# Shaping a minibinder against a BolA-like protein

The target is a BolA-like protein from Aconoidasida, possibly a single domain of it. The site spans exposed β-strands, the helical surface beside them and a connecting loop. A 94-residue minibinder meets it mainly through binder helices 2 and 3.

Target sequence: MMALVEEKIRSALSPSILRLVDKSGGCGASFEAVIVSTMFEGKSLIDRHRLVNAAIAEEMSTIHAFSMKCHTPKEWEEKNKSQ

Starting binder: NKAKRYKKKLDKITKKVEKVIKKKTKKKIKKFLKSRLKAIKKTINEDIEYSNMTKKELKELLKYQLKFMLKIPGMEFLYKEFEKIVNKELDKLN

Predicted complex (target, then binder):
């Protein structure tokens, strides 16, 4: 499950950063994701969520929980720079 | 302190949605929807933190995510009640 979810996100969004964590102890039921991609540029938060959900639509039917952070590279740099 | 007010409201909304889930769903589906609701709360809290989100954007995003979590056969009927909760609570927010 995790490898497939990672592969589909990479294929669909070409992220510069992808951090995917299985929160269910390896059962593939719950994930947390940080996704940094140029494909989020100019997109509203809801449209960013739609892109991710579409990329893993088949897997979403069996995943219990999937939380996500969707950033552009510029947003990610600004967040780190402020620290 | 807009972000704190929005996060407080989100917490209240998710607690009310959870009560509806507990009342109207059975053990297995209840656990499943509670997990999805927890993920929605975490995701939107992060969105609030890193963006200057408007009330309209919060309302639209929350409705989208609550509808998406109910893409389970037989569960779509809950959305109207969730929508009412979202509208009522966010209408109270200045």
């Amino acid at each position: 499950m995790m490898a497939l979810v990672e592969e589909k996100i990479r294929s669909a969004l070409s992220p510069s950063i992808l951090r995917l964590v299985d929160k269910s102890g390896g059962c593939g039921a719950s994930f947390e994701a940080v996704i940094v991609s140029t494909m989020f540029e100019g997109k509203s938060l809801i449209d960013r969520h739609r892109l991710v959900n579409a990329a893993i639509a088949e897997e979403m039917s069996t995943i219990h929980a999937f939380s996500m952070k969707c950033h552009t590279p510029k947003e990610w740099e600004e967040k780190n720079k402020s620290q | 302190n807009k972000a704190k007010r929005y996060k407080k409201k989100l917490d209240k909304i998710t607690k009310k949605v959870e009560k509806v889930i507990k009342k109207k769903t059975k053990k297995k589906i209840k656990k499943f929807l509670k997990s999805r609701l927890k993920a929605i709360k975490k995701t939107i809290n992060e969105d609030i933190e890193y963006s200057n989100m408007t009330k309209k954007e919060l309302k639209e995003l929350l409705k989208y995510q609550l509808k998406f979590m109910l893409k389970i056969p037989g569960m779509e009927f809950l959305y109207k009640e969730f929508e009412k909760i979202v509208n009522k609570e966010l209408d109270k927010l200045n």

None of these binders has been made or assayed, so every structure and binding effect is a prediction. Each trial mutates the working design, the best so far, and is compared with it.

## Helix 2 and the target's strands

Trial 1 makes I29A, which is predicted to be tolerated, with no real change in binding. Neither side chain at this helix 2 position keeps steady contact with the target. The working design retains I29.

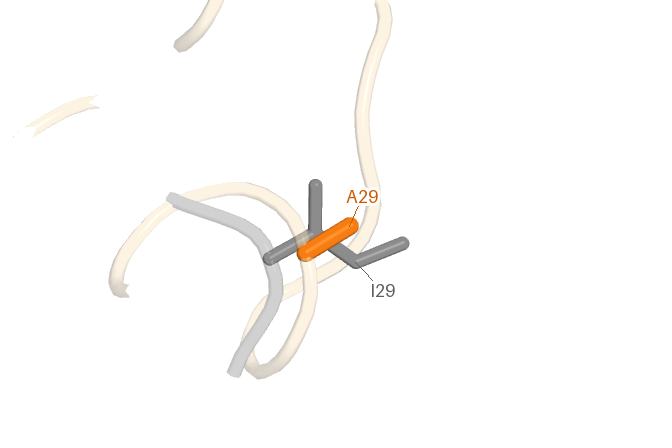
I29A, with no target residue near enough to draw; close-ups show old side chains in gray, new ones in orange and target residues in blue. Dashes in these pictures mark polar contacts in a single prediction; the text follows the consensus of the predictions, so the two can differ.

In trial 2, A39Y/K42H gives a predicted loss and is set aside. Binder A39 rests against target A65, while binder K42 lies on target E32 and S67, forming a salt bridge with E32. The variant cannot be placed reliably, so its contacts are unknown. Tyrosine may crowd the strand, and histidine, being mostly uncharged, may weaken the bridge.

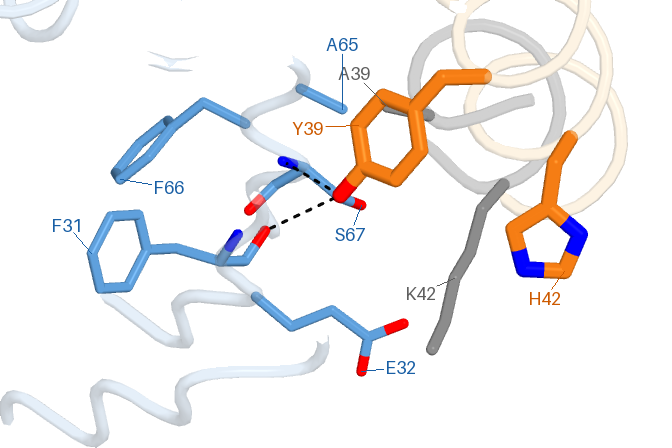
A39Y/K42H beside target E32, A65, F66 and S67.

## Side chains across helices 2 and 3

Trial 3 introduces Y50D/L61I, a predicted gain that becomes the working design. At the end of helix 2, D50 gives up the tyrosine's hydrogen bond to the target C70 backbone, stays against target H71 and forms a salt bridge with target K79. In helix 3, I61 touches target L45 and I46, where leucine touched I46 and H49. Either charge pairing or hydrophobic fit could account for the gain.

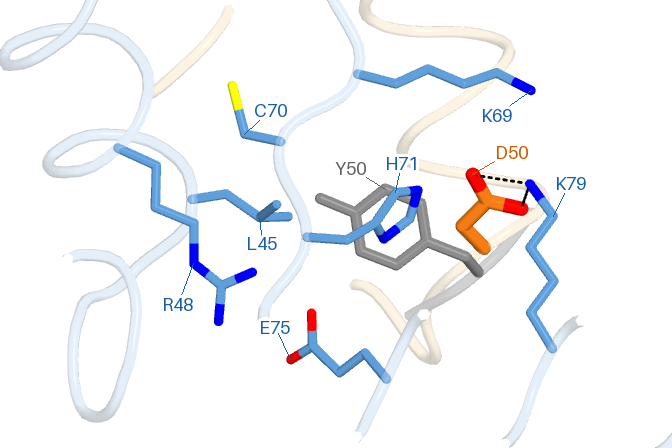
Y50D among target L45, C70, H71 and K79.

R36V/T43L/E46Y, in trial 4, is predicted to be severely damaging and is dropped. In the working design, R36 hydrogen-bonds to the backbone of target M60, I63 and H64, T43 bonds to that of target M68, and E46 leans on target K69. The variant's placement is uncertain, but valine and leucine side chains cannot form such bonds, a plausible cause.

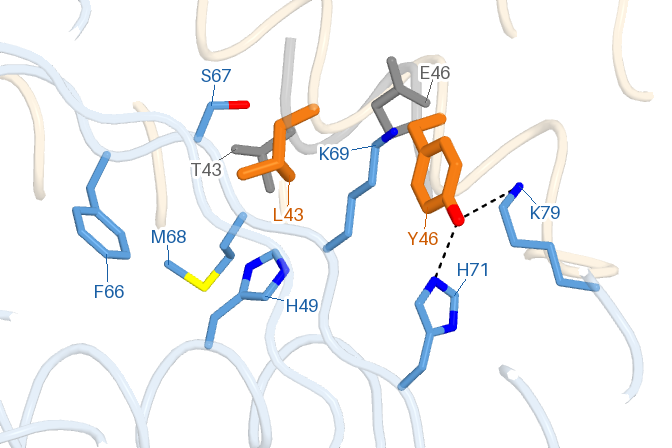
T43L/E46Y near target S67, M68 and K69.

With F32I/E46G/Y64D, trial 5 is predicted to bind better, and all three mutations are carried forward. Binder I32 keeps contact with target H64 but leaves I63, and G46 lets go of target K69. Binder D64 loses the tyrosine's contact with target H49 and its hydrogen bond to N53, but stays against I46 and R50 and forms a salt bridge with R50. Elsewhere, binder R36 settles against target M60, while binder K42 approaches the like-charged target K23. The new bridge may drive the gain, though it is not tested alone.

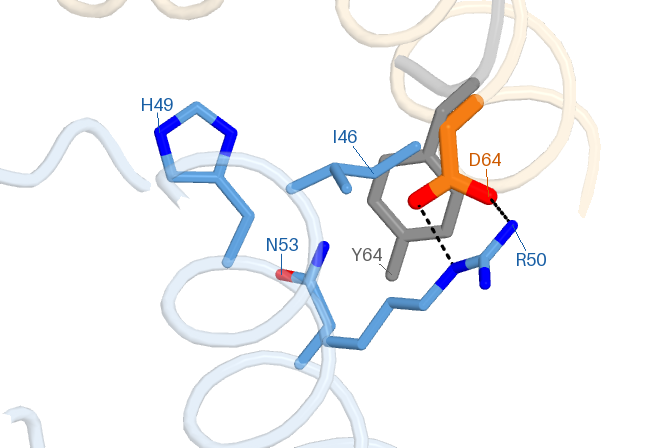
Y64D with target I46, H49, R50 and N53.

## Position 39 and the loop after helix 3

Trial 6, I32L/A39Q, brings a large predicted loss and is discarded. Leucine touches target H64 much as isoleucine does. Glutamine reaches target A65 as well as the S67 that alanine touches, and binder R36 no longer rests on target M60. A longer side chain at 39 may shift the helix, although the contacts say little about why the loss is so large.

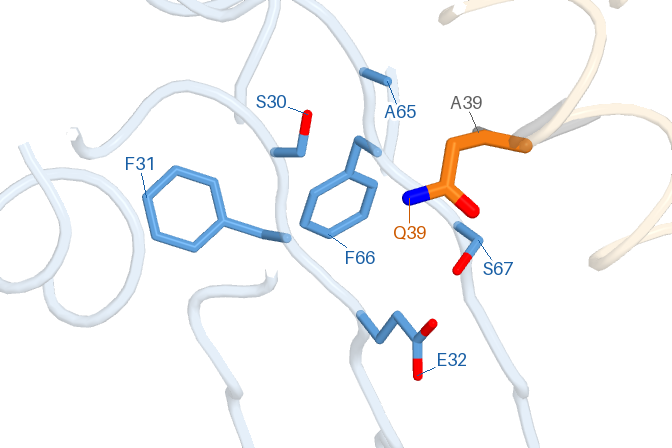
A39Q beside target A65, F66 and S67.

The K71Q mutation of trial 7 is predicted to be harmless, without offering an advantage. This binder loop position makes no lasting target contact with either residue, and the lysine stays.

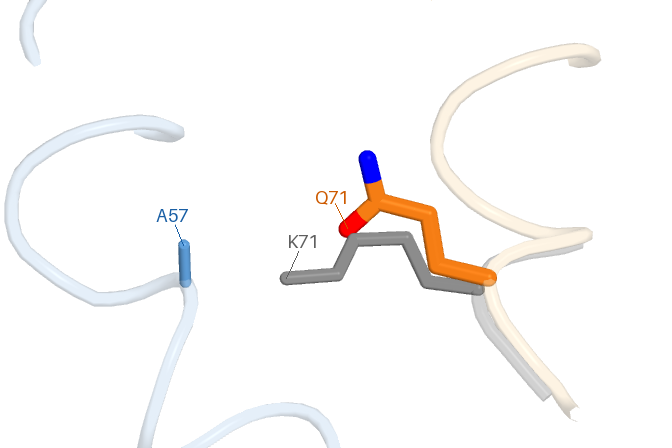
K71Q with target A57.

For trial 8, A39L/T43N/K71R is predicted to be very harmful and is not kept. No dependable binding arrangement emerges. Binder K71 has no steady contact to lose, so suspicion falls on helix 2: leucine adds bulk where alanine meets target S67, and asparagine, though polar, may not reproduce threonine's bond to the target M68 backbone.

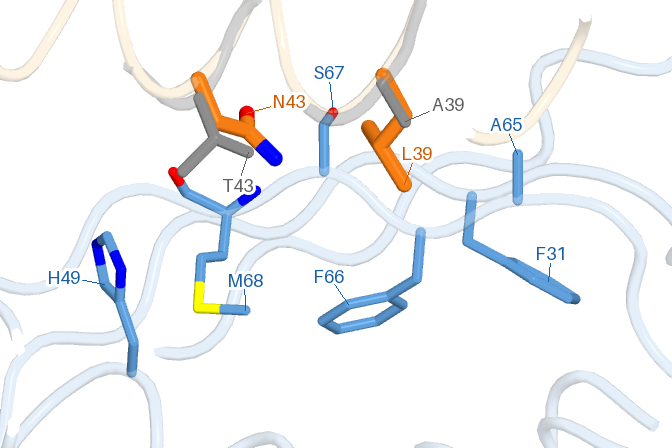
A39L/T43N, laid onto the working design's pose, near target F66, S67 and M68.

Trial 9 combines A39G/K71M and is predicted to bind much worse, leaving the working design unchanged. M71 stays clear of the target, and G39 only grazes target F66 and S67. Binder R36 loses its packing against target M60, and binder Q65 its hydrogen bond to target H49. Glycine removes a methyl group and favors helices less than alanine does, which may loosen the fit.

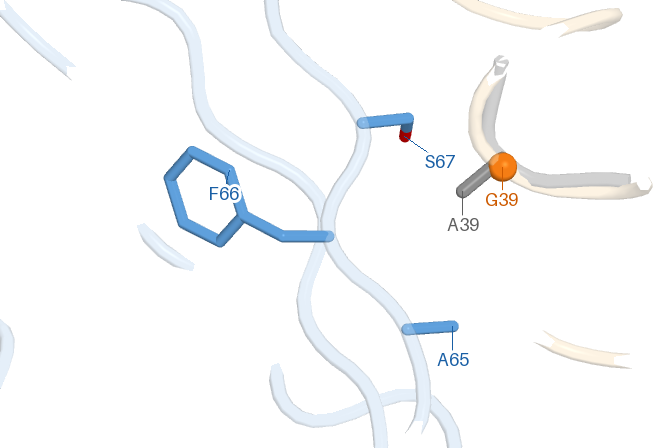
A39G facing target A65, F66 and S67.

## Contacts with the target's helices, loop and sheet

In trial 10, S35N/D50Y/F68L produces a large predicted loss and is abandoned. Binder position 35 merely brushes target H64 and A65 with either residue. Restoring Y50 replaces the salt bridge to target K79 with simple contact and loses target H71. Binder L68 still touches target N53 but no longer reaches M60, as phenylalanine does. Both the lost charge and the smaller side chain may contribute.

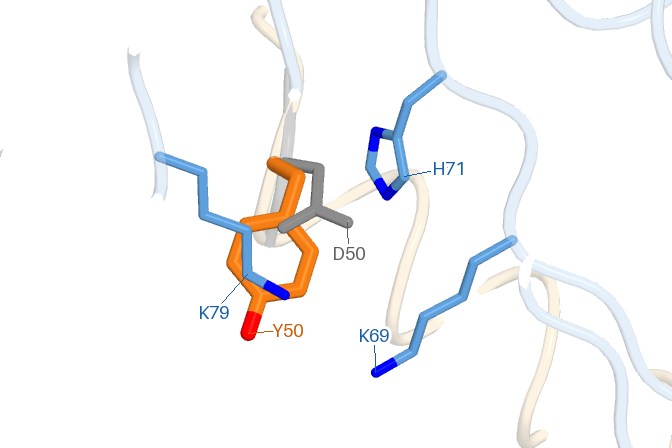
D50Y near target K69, H71 and K79.

Trial 11 tests R36L alone; it is predicted to be damaging, so arginine remains. Leucine keeps contact and a backbone-to-backbone hydrogen bond with target H64, but loses the bonds to target M60 and I63 and the packing against M60 and A65. Arginine's long reach and hydrogen-bond donors probably suit the exposed backbone carbonyls here.

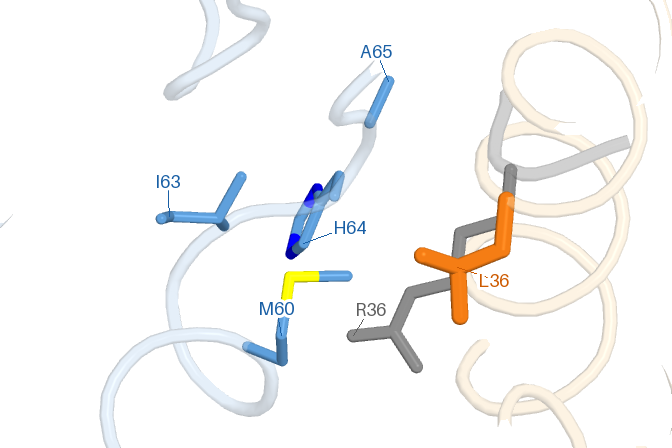
R36L beside target M60, I63, H64 and A65.

K42R/E60Q/Q65M follows in trial 12, where it is predicted to be strongly harmful and is rejected. Binder R42 preserves the salt bridge to target E32, while its packing moves from E32 to S67. Position 60 of the binder skims target I46 before and after. Binder M65 loses glutamine's hydrogen bond to target H49 and hardly meets that residue. This lost bond is a reasonable suspect, but the mutations cannot be separated.

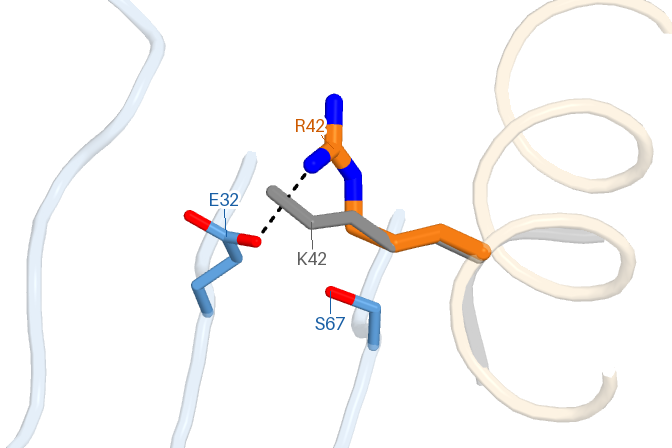
K42R with target E32 and S67.

Trial 13 makes the single mutation T43V, and the predicted loss is large. Valine has nearly threonine's shape and rests against target S67 and M68, but it lacks the hydroxyl that bonds to the M68 backbone. A backbone polar group is probably left covered without a partner. This suggests a precisely placed hydroxyl matters, consistent with the leucine and asparagine variants, and T43 stays.

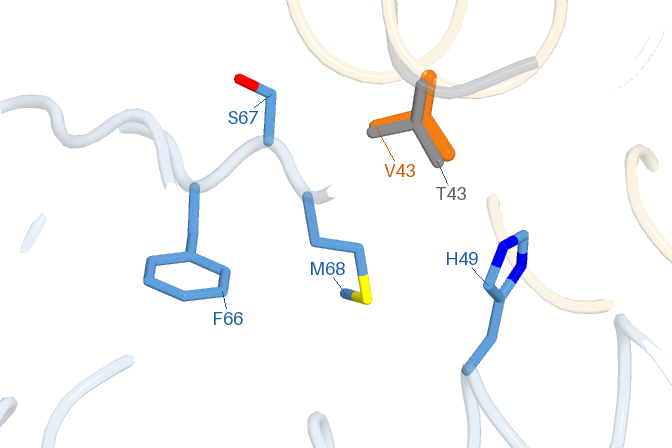
T43V near target H49, F66, S67 and M68.

## Helix 3 and the loop before it

The T54S/K63L/F68E variant of trial 14 is predicted to bind worse and goes no further. Binder positions 54 and 63 make no steady target contact in either form. E68 loses target M60 and scarcely reaches N53, and binder R36 also slips off M60. A charged side chain seems a poor substitute for a ring lying against methionine.

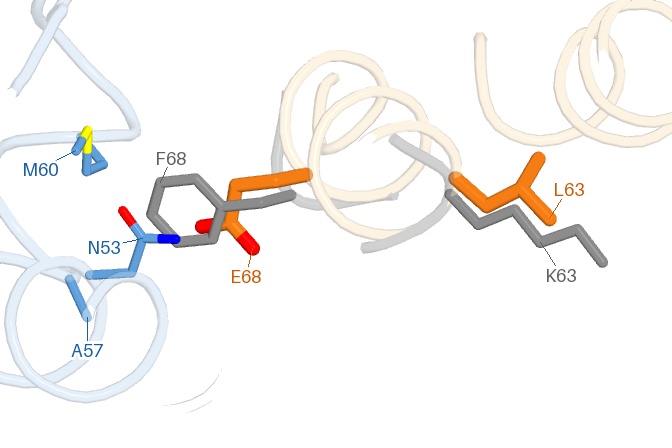
F68E/K63L with target N53, A57 and M60.

Trial 15 makes M53L, which is predicted to be advantageous and joins the working design. In the binder loop before helix 3, methionine only brushes target L45, whereas leucine sits against it. Binder I61 also gains contact with target H49. The branched side chain appears to fill out the hydrophobic cluster around target L45.

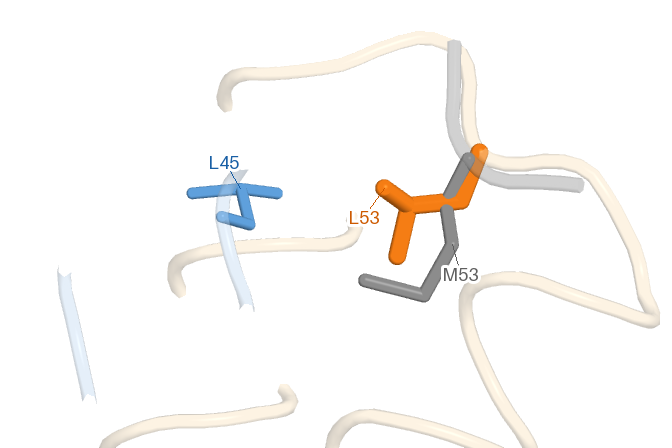
M53L beside target L45.

In trial 16, E60R/F68L/Y79F is predicted to be highly damaging and is not adopted. Binder R60 lies against target I46 but brings positive charge close to target R50. Binder L68 again falls short of target M60, and position 79 in helix 4 stays off the interface. Binder R36 loses both its bond and its packing with target M60. Repulsion and the missing ring may share responsibility.

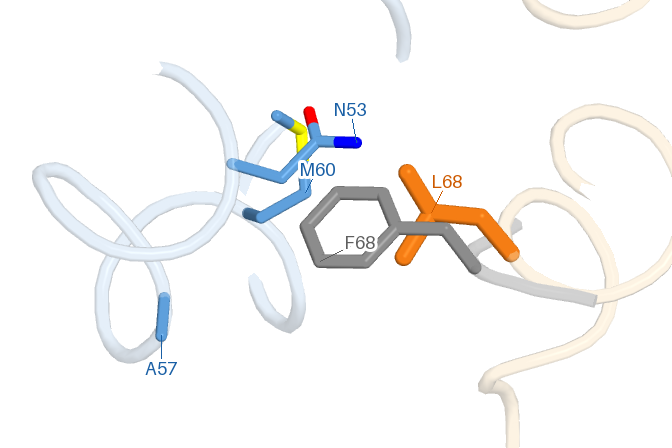
F68L near target N53, A57 and M60.

## What the target asks of a binder

The best design is that of trial 15, carrying F32I/E46G/Y50D/M53L/L61I/Y64D. Its interface is modelled with confidence, and it is predicted to bind far better than the starting binder.

Final binder: NKAKRYKKKLDKITKKVEKVIKKKTKKKIKKILKSRLKAIKKTINGDIEDSNLTKKELKEILKDQLKFMLKIPGMEFLYKEFEKIVNKELDKLN

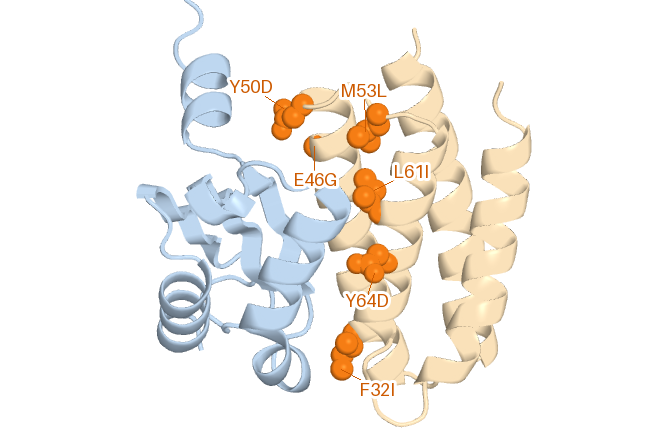
The final complex, with the target pale blue, the binder pale orange and side chains that differ from the start as orange spheres.

The predictions favor side chains that hydrogen-bond to the target's backbone: threonine at binder position 43 for target M68, and arginine at 36 for target M60, I63 and H64. They also favor leucine at 53 against target L45. Single mutations support each of these choices.

Combined mutations give less direct support to the rest. The favored binder places aspartates at 50 and 64 opposite target K79 and R50, and lysine at 42 opposite target E32. Its I61 covers target L45 and I46, its F68 spans target N53 and M60, and its Q65 bonds to target H49, as does the unvaried D47. Alanine appears to suit position 39, since variants with either larger or smaller residues there fare worse.

The predictions argue against replacing binder R36 or T43 with hydrophobic residues and, more tentatively, against resizing A39, removing the F68 ring or bringing positive charge near target R50.